The starting design was a 69-residue minibinder set against a bacterial HotDog ACOT-type domain-containing protein. Every structure and every effect on binding described here was predicted by computer, and none was measured.

Target sequence: MTNPLRNPVLRVVPGPADINSNGHIFGGWVLSQMDIAGGIVAASVCQGPCATVAIDAMQFIAPIHLRDIISVYAEVEKRGRTSVGIRVEVVATRGYHHEQIKVTSGLFTFVALDEDMRPRPLPAA

Starting design: MKLSISIDAKEDILSLKIDIEDGDISLEEAEQIISDKSEEIEENASGDTAENLQEGLDFALKKFKELSS

Predicted starting complex, target first:
């Protein structure tokens, strides 16, 4: 599953407004959480404003249920000249026995931006 | 800023890319790309899979709009 020493970037519980007609949480909700978590990590790398410019092979592995506790993990996987790739993984904790369920993962690419909203080089590592 | 967008959405997998250095499409062109992909999803997927991919397209358009402003 995940490395037990990792801390999630976000730990959230979806609300009833986020549920679809099948009783599952909308994919847009989880996308938003992943983008937020990835952005937090990316901002630390970029040392300034950054924007999401790509999602690579995001897979909707399992549905999220109301009352799941959602943990979003995000770690730097790649660095380019102006961009950083963040591996984002989402795990649901479900029920009174706290079953862990992989929900989705994907590679989110963020670009560092200057004051004119143009790509700029990442600061040195 | 000159933008372009490409989207691959099939089965339960979504990929998107917004090119911010080398693109040159209008918002109307981006909306048409997304509309065409949305029709493809409706023809080839159902249930949660279709809904999730459609939500992915909404996300892609939102990001395109944020970058184009």
């Amino acid at each position: 599953m995940t490395n037990p020493l990792r801390n999630p970037v976000l730990r959230v519980v979806p609300g009833p407004a986020d549920i679809n007609s099948n009783g599952h949480i909308f994919g847009g909700w989880v996308l938003s959480q992943m983008d937020i978590a990835g952005g937090i990590v990316a901002a630390s790398v970029c040392q300034g404003p950054c924007a999401t410019v790509a999602i690579d092979a995001m897979q909707f592995i399992a549905p999220i249920h109301l009352r799941d506790i959602i943990s979003v993990y995000a770690e730097v996987e790649k660095r380019g000249r102006t961009s950083v790739g963040i591996r984002v993984e989402v795990v649901a904790t479900r029920g009174y026995h706290h079953e862990q369920i992989k929900v989705t993962s994907g590679l989110f690419t963020f670009v560092a931006l200057d004051e004119d909203m143009r790509p700029r080089p990442l600061p040195a590592a | 800023m000159k933008l372009s967008i490409s989207i691959d959405a099939k089965e339960d997998i979504l990929s998107l890319k917004i090119d911010i250095e080398d693109g040159d499409i209008s918002l109307e062109e981006a909306e048409q790309i997304i509309s065409d992909k949305s029709e493809e999803i409706e023809e080839n997927a159902s249930g949660d899979t279709a809904e999730n991919l459609q939500e992915g397209l909404d996300f892609a358009l939102k990001k395109f709009k944020e970058l184009s402003s």

The binder's second strand paired, backbone to backbone, with the target's stretch from Val53 to Phe60. Its second helix ran from a polar target loop bearing Asn20, Asn22 and His24 along a target helix bearing Leu31 and Asp35. This design served as the first lead.

The first variant put phenylalanine in place of Asp12, a strand residue whose backbone hydrogen-bonded to that of the target's Phe60. With this substitution, the target was predicted to find the binder a far looser partner. No reliable binding pose emerged. A backbone bond does not require a particular side chain, so the original contact does not explain the result.

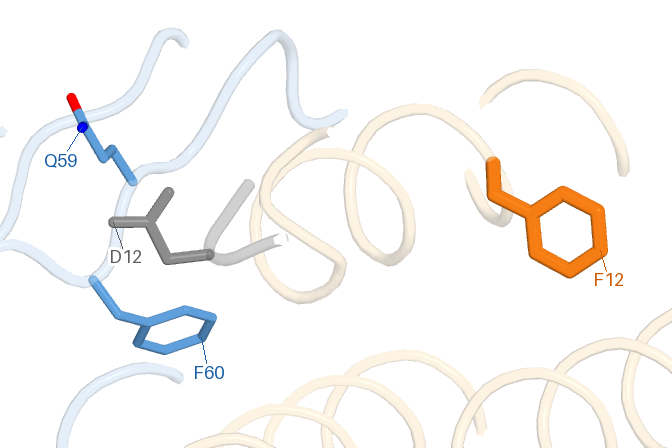
Phenylalanine in place of Asp12, overlaid on the lead's pose near target Gln59 and Phe60, with the old side chain gray, the new one orange and target residues blue. Dashes in these pictures mark polar contacts in a single prediction; the text counts only contacts that most of the models share.

Next came threonine in place of Ile18 and serine in place of Asn52. In the strand, Ile18 paired with the backbone of target Val53; in the helix, Asn52 bonded to the backbone of target Gly27 and leaned on Phe60. Together, the substitutions were predicted to weaken binding greatly. The variant could not be placed with confidence, and neither change could be blamed alone.

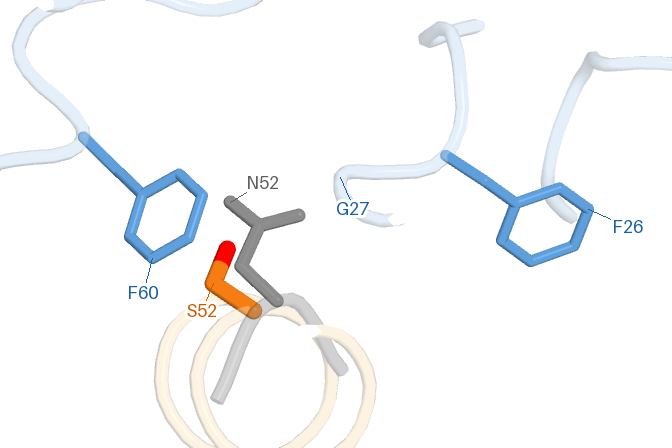
Serine in place of Asn52, overlaid on the lead's pose near target Phe26, Gly27 and Phe60.

Another variant combined tryptophan in place of Met1, tyrosine in place of Ile20 and histidine in place of Phe59. From the binder's loops, Met1 touched target Met117, and Ile20 touched target Val53, Val111 and Pro119. The helical Phe59 lay against target Leu31, Asp35 and Ile55. The computed verdict was much weaker binding, with no dependable pose. Bulkier loops or a more polar ring on the helix could each have been responsible.

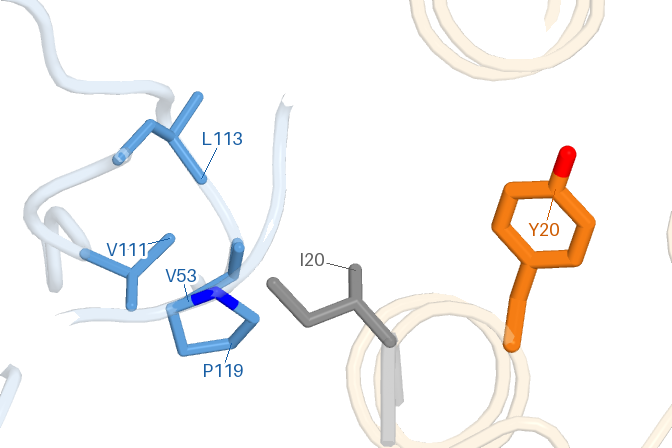
Tyrosine in place of Ile20, overlaid on the lead's pose near target Val53, Val111 and Pro119.

Serine was then tried in place of Ile13, a strand residue resting on target Ala57 and Gln59. Judged against the current lead, it diminished predicted binding. Serine only grazed that surface, and the binder's Leu14 lost a backbone bond to target Ala57. The branched isoleucine probably both covered the target and steadied the strand.

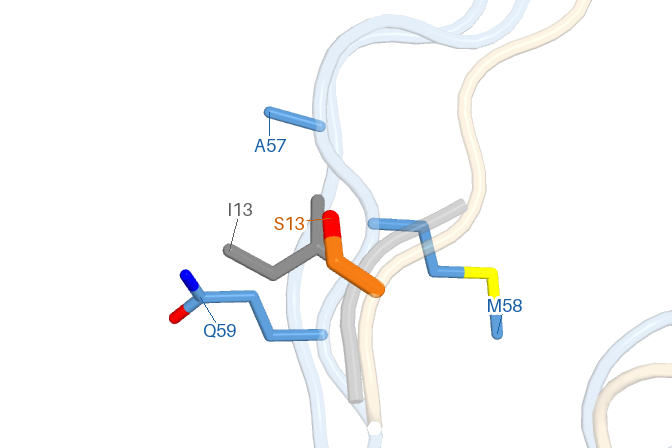
Serine in place of Ile13, beside target Ala57, Met58 and Gln59.

Asparagine in place of Asp12 was examined together with serine in place of Asn52. Both old residues contacted target Phe60, and Asn52 also reached target Gly27. Predicted binding was enhanced, and this variant became the current lead. Asn12 kept the strand pairing while adding packing and another hydrogen bond to Phe60, and the binder's Glu11 gained a backbone bond to target Gln59. Ser52 still touched Phe60 but gave up Gly27. A neutral amide may suit this end of the strand, though the credit belongs to the pair.

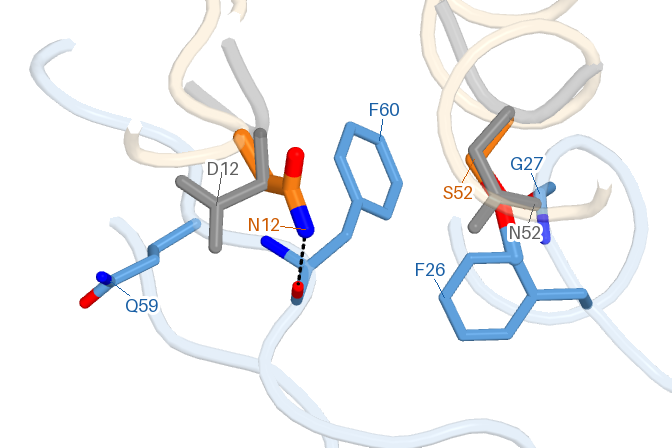
Asparagine in place of Asp12 and serine in place of Asn52, with target Phe26, Gly27, Gln59 and Phe60.

The helix then received valine in place of Ser52, which touched target Phe60, and serine in place of Lys63, which formed a salt bridge with target Asp35 and lay against Thr52. In modelled binding, the advantage went to the current lead by a wide margin. Val52 spread across target residues Phe60 to Pro63, Ser63 merely brushed target Leu31, and the binder shifted. Losing the charge pair may have freed the helix, or valine may have pushed it aside.

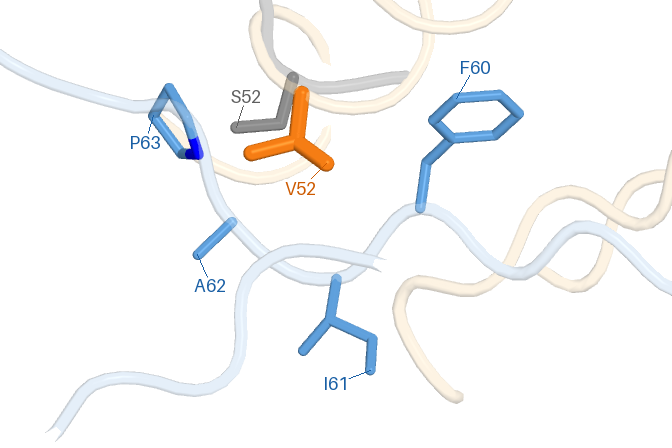
Valine in place of Ser52 near target Phe60 to Pro63, with the lead overlaid on the variant's pose.

The next variant had isoleucine in place of Glu21, a loop residue beside target Pro119, and leucine in place of Phe59, which spanned target Leu31, Asp35 and Ile55. The target was expected to find this a much looser partner. Ile21 kept the proline contact, but Leu59 reached only Leu31. This suggests that the patch needs the breadth of a ring, although the leucine was not tested alone.

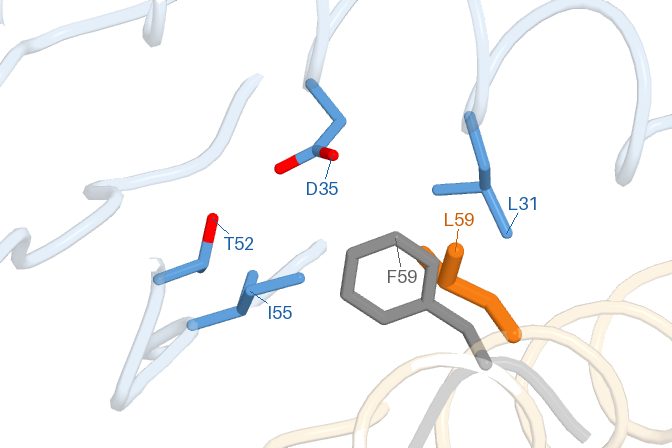
Leucine in place of Phe59, with target Leu31, Asp35, Thr52 and Ile55.

Valine in place of Leu16 shortened a strand residue that touched target Ala54 and Ile55. It was predicted to leave binding about unchanged, and the lead was retained. The backbone bond to Ile55 survived while the side-chain packing disappeared. Perhaps leucine contributed little, or valine's preference for strands offset the loss.

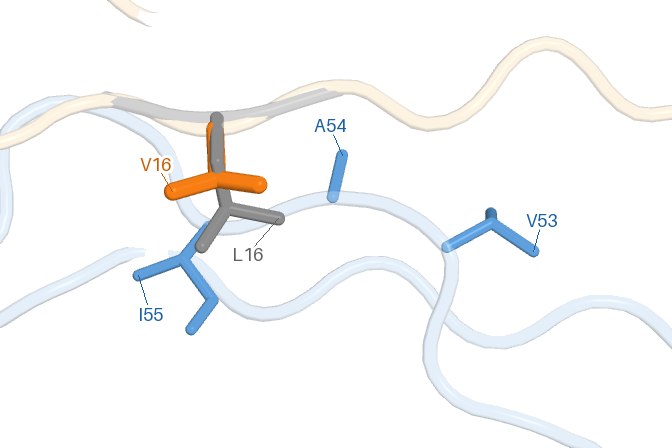
Valine in place of Leu16, with target Val53, Ala54 and Ile55.

Near the end of the helix, tyrosine went in place of Leu67, which only skimmed target Ala51, Thr52 and Val53. The prediction was that this sharply weakened binding. Tyrosine settled against Ala51 and Thr52 and bonded to the latter's backbone, but the binder's Lys17 and Lys63 lost their packing on target Ala54 and Thr52, respectively. The new contacts may have cost more in disturbed neighbors than they returned.

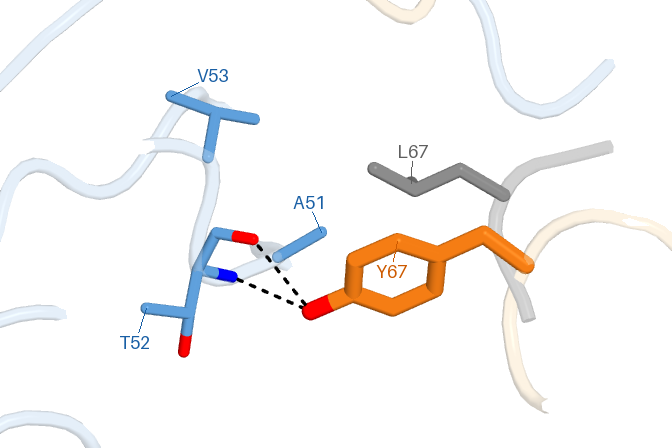
Tyrosine in place of Leu67, with target Ala51, Thr52 and Val53.

Glutamine in place of Glu11, tyrosine in place of Asn12 and tryptophan in place of Leu16 came as a set. On the target, the loop residue Glu11 bonded to Gln59, Asn12 engaged Phe60, and Leu16 touched Ala54 and Ile55. Compared with the current lead, the set improved predicted binding, and all three were carried forward. Gln11 preserved its backbone bond, Tyr12 kept only the strand pairing, and Trp16 stretched across target Thr52, Val53, Ala54 and Ile55. The broad indole ring offered a plausible explanation, but this variant did not isolate it.

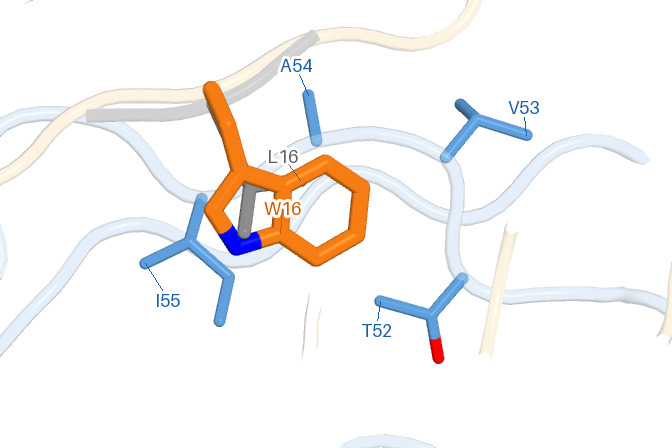
Tryptophan in place of Leu16, with target Thr52 to Ile55.

Arginine was examined in place of Phe59, the ring lying on target Leu31, Asp35 and Ile55. Computed binding was greatly diminished. Despite its positive charge, arginine made no salt bridge with Asp35 and touched only target Leu31 and Ser32. As with leucine, the contacts with Asp35 and Ile55 vanished, suggesting that nonpolar fit matters more here than the nearby charge.

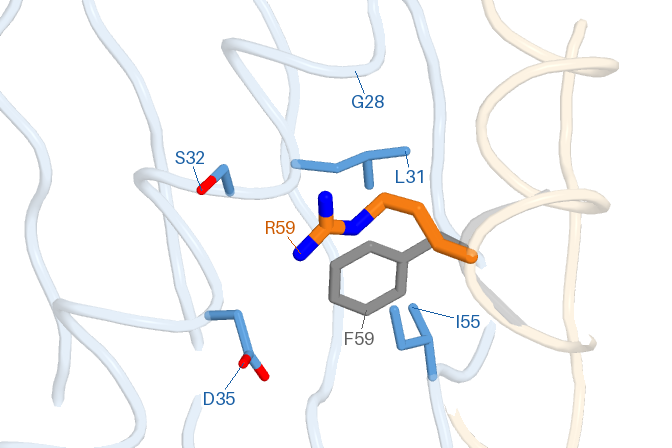
Arginine in place of Phe59, with target Leu31, Ser32, Asp35 and Ile55.

Leucine was then restored in place of Trp16, which covered target Thr52 to Ile55. The predicted advantage lay heavily with the current lead, and the variant found no trustworthy pose. This single reversal supported the importance of tryptophan. Earlier leads had managed with leucine, so the ring may have been compensating for a weakness introduced at binder position 11 or 12.

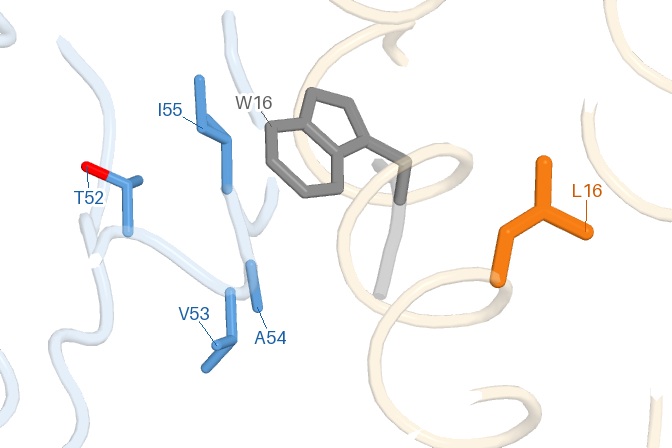
Leucine in place of Trp16, overlaid on the lead's pose near target Thr52 to Ile55.

Alanine in place of Asp48 removed a helix side chain that hydrogen-bonded to target Asn22 and His24. The target was predicted to find the binder an essentially unchanged partner, and Asp48 stayed. Alanine made no lasting contact. Exposed hydrogen bonds often do little more than replace bonds to water, which may be why these were dispensable.

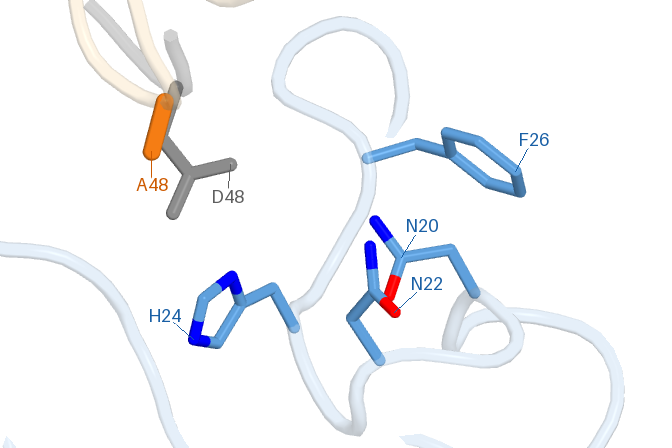
Alanine in place of Asp48, with target Asn20, Asn22, His24 and Phe26.

A further variant carried glutamate in place of Leu14, alanine in place of Glu51 and valine in place of Leu53. In the strand, Leu14 paired with target Met58; in the helix, Glu51 bonded to target Asn20 and Leu53 touched target Phe60. The combination was predicted to weaken binding severely, and no convincing pose was found. A charge in the pairing strand may have been disruptive, but the three effects could not be separated.

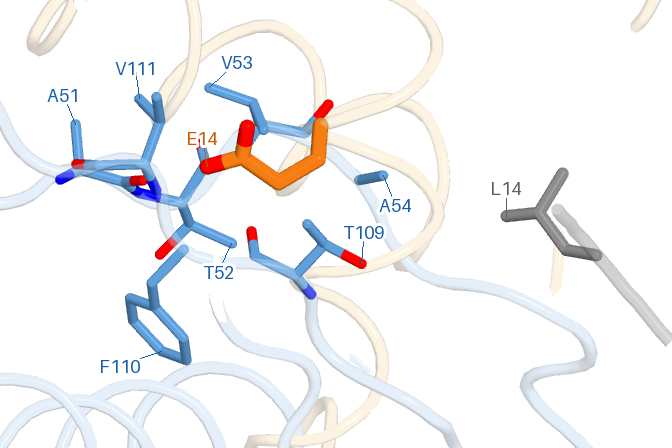
Glutamate in place of Leu14, overlaid on the lead's pose, with target Ala51 to Ala54 and Thr109 to Val111.

Asparagine returned in place of Tyr12, which held target Phe60 only through the backbone. The computed expectation was stronger binding, and this variant became the current lead. Asn12 recovered its packing and its extra hydrogen bond to the Phe60 backbone. A small amide apparently fits here better than an aromatic ring, in keeping with the earlier phenylalanine result. A favorable set of substitutions can therefore conceal an unfavorable member.

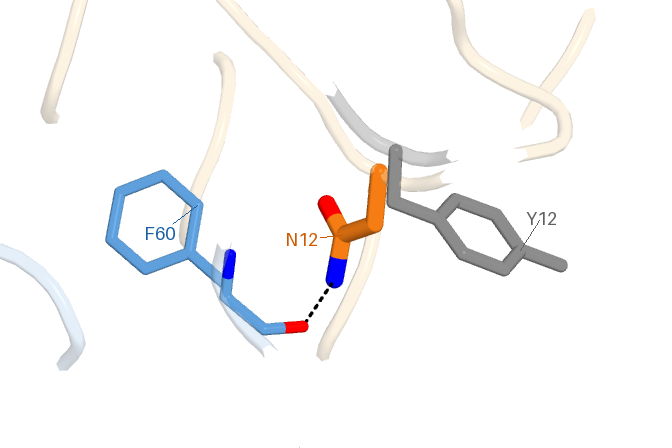
Asparagine in place of Tyr12, beside target Phe60.

Tryptophan in place of Ile20 enlarged the loop residue touching target Val53 and Pro119. Judged against the current lead, it reduced modelled binding. The ring additionally reached target Val111 and Arg118, but the binder's Glu21 lost touch with target Pro119, as did its Glu51 with target Phe26. The extra bulk may have unsettled the surrounding fit.

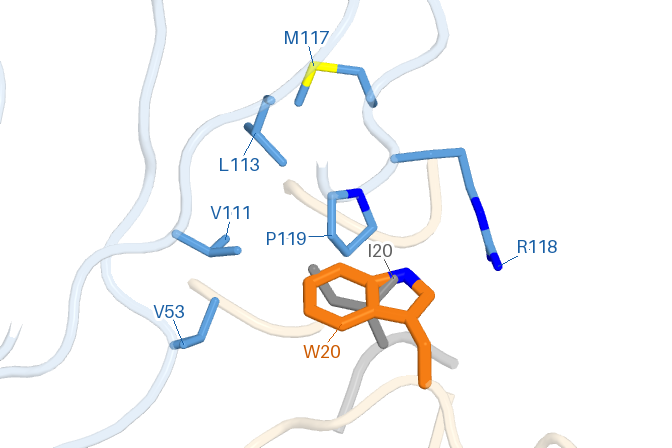
Tryptophan in place of Ile20, with target Val53, Val111, Arg118 and Pro119.

Threonine in place of Ile13 was examined alongside arginine in place of Lys63. Ile13 rested on target Ala57 and Gln59, while Lys63 engaged target Asp35 and Thr52. Predicted binding was largely unaffected, and neither substitution was kept. Threonine retained the Ala57 contact, and arginine preserved both salt bridge and packing. Unlike the serines tried at these positions, they conserved branching and positive charge, respectively, which probably explains their tolerance.

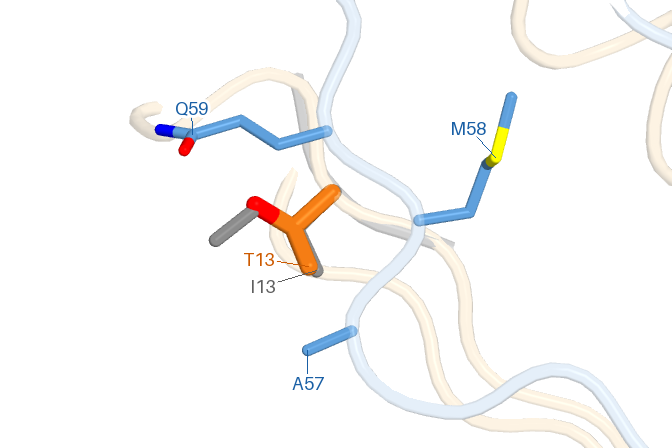
Threonine in place of Ile13, with target Ala57, Met58 and Gln59.

The helix next took valine in place of Leu53, phenylalanine in place of Gly56 and tyrosine in place of Phe59. On the target, Leu53 touched Phe60, Gly56 scarcely reached Leu31, and Phe59 covered Leu31, Asp35 and Ile55. The predicted comparison strongly favored the current lead. Val53 lost steady contact, Phe56 pressed against target Leu31, Ile55 and Met58, and Tyr59 bonded to Asp35 but left Ile55. The binder's Gln11 and Asn12 also lost backbone bonds to the target, so added bulk may have pried up that end of the strand.

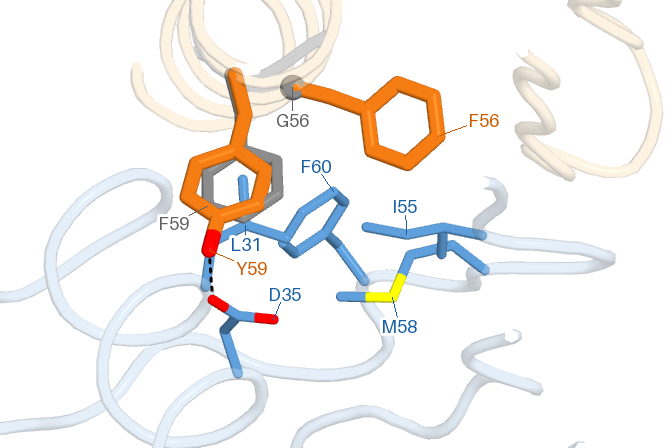
Tyrosine in place of Phe59 and phenylalanine in place of Gly56, with target Leu31, Asp35, Ile55, Met58 and Phe60.

Isoleucine was tried in place of Trp16, whose ring lay across target Thr52 to Ile55. The target was expected to find this variant a looser partner. Only the backbone bond to Ile55 remained. Like valine and leucine, isoleucine seemed too small to cover the surface that tryptophan reached.

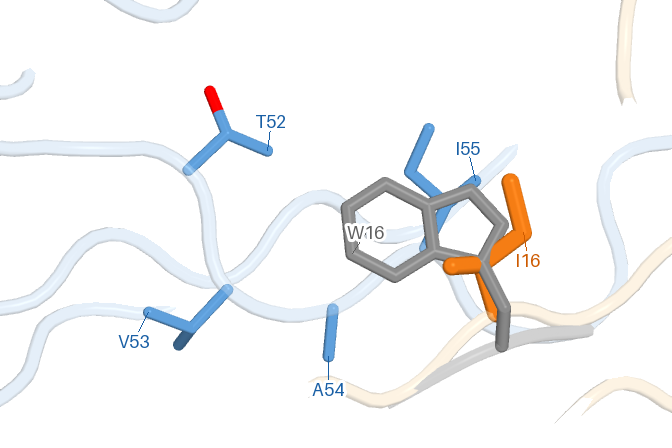
Isoleucine in place of Trp16, with target Thr52 to Ile55.

The best design overall carried glutamine in place of Glu11, asparagine in place of Asp12, tryptophan in place of Leu16 and serine in place of Asn52. Its interface was modelled with confidence, and its predicted binding was far better than that of the start.

Final design: MKLSISIDAKQNILSWKIDIEDGDISLEEAEQIISDKSEEIEENASGDTAESLQEGLDFALKKFKELSS

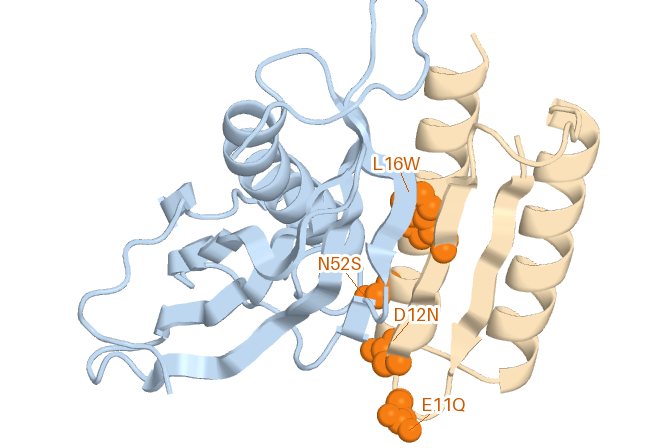
The whole final complex, with the target pale blue, the binder pale orange and the side chains that differ from the start as orange spheres.

For this target, the predictions favor a binder strand paired along target Val53 to Phe60, with a helix alongside. On the binder's strand, they favor a small neutral amide at position 12, a branched side chain at 13 and a broad tryptophan ring at 16. On its helix, they favor phenylalanine at 59, bridging target Leu31 and Ile55, and a positive charge at 63, facing target Asp35, although position 63 was never changed alone. The binder's Gln11 and Ser52 were compatible with this arrangement without being tested separately, and the hydrogen bonds of its Asp48 appeared optional.

The predictions argue against aromatic rings at binder position 12, serine at 13, replacing Phe59, and large rings at 20 or 67. Filling the space at the binder's Gly56 or putting a charge at 14 also warrants caution, though both were tried only in combination. Added contact tended to be favored where it reinforced the paired strand, and disfavored where bulky side chains were introduced around it.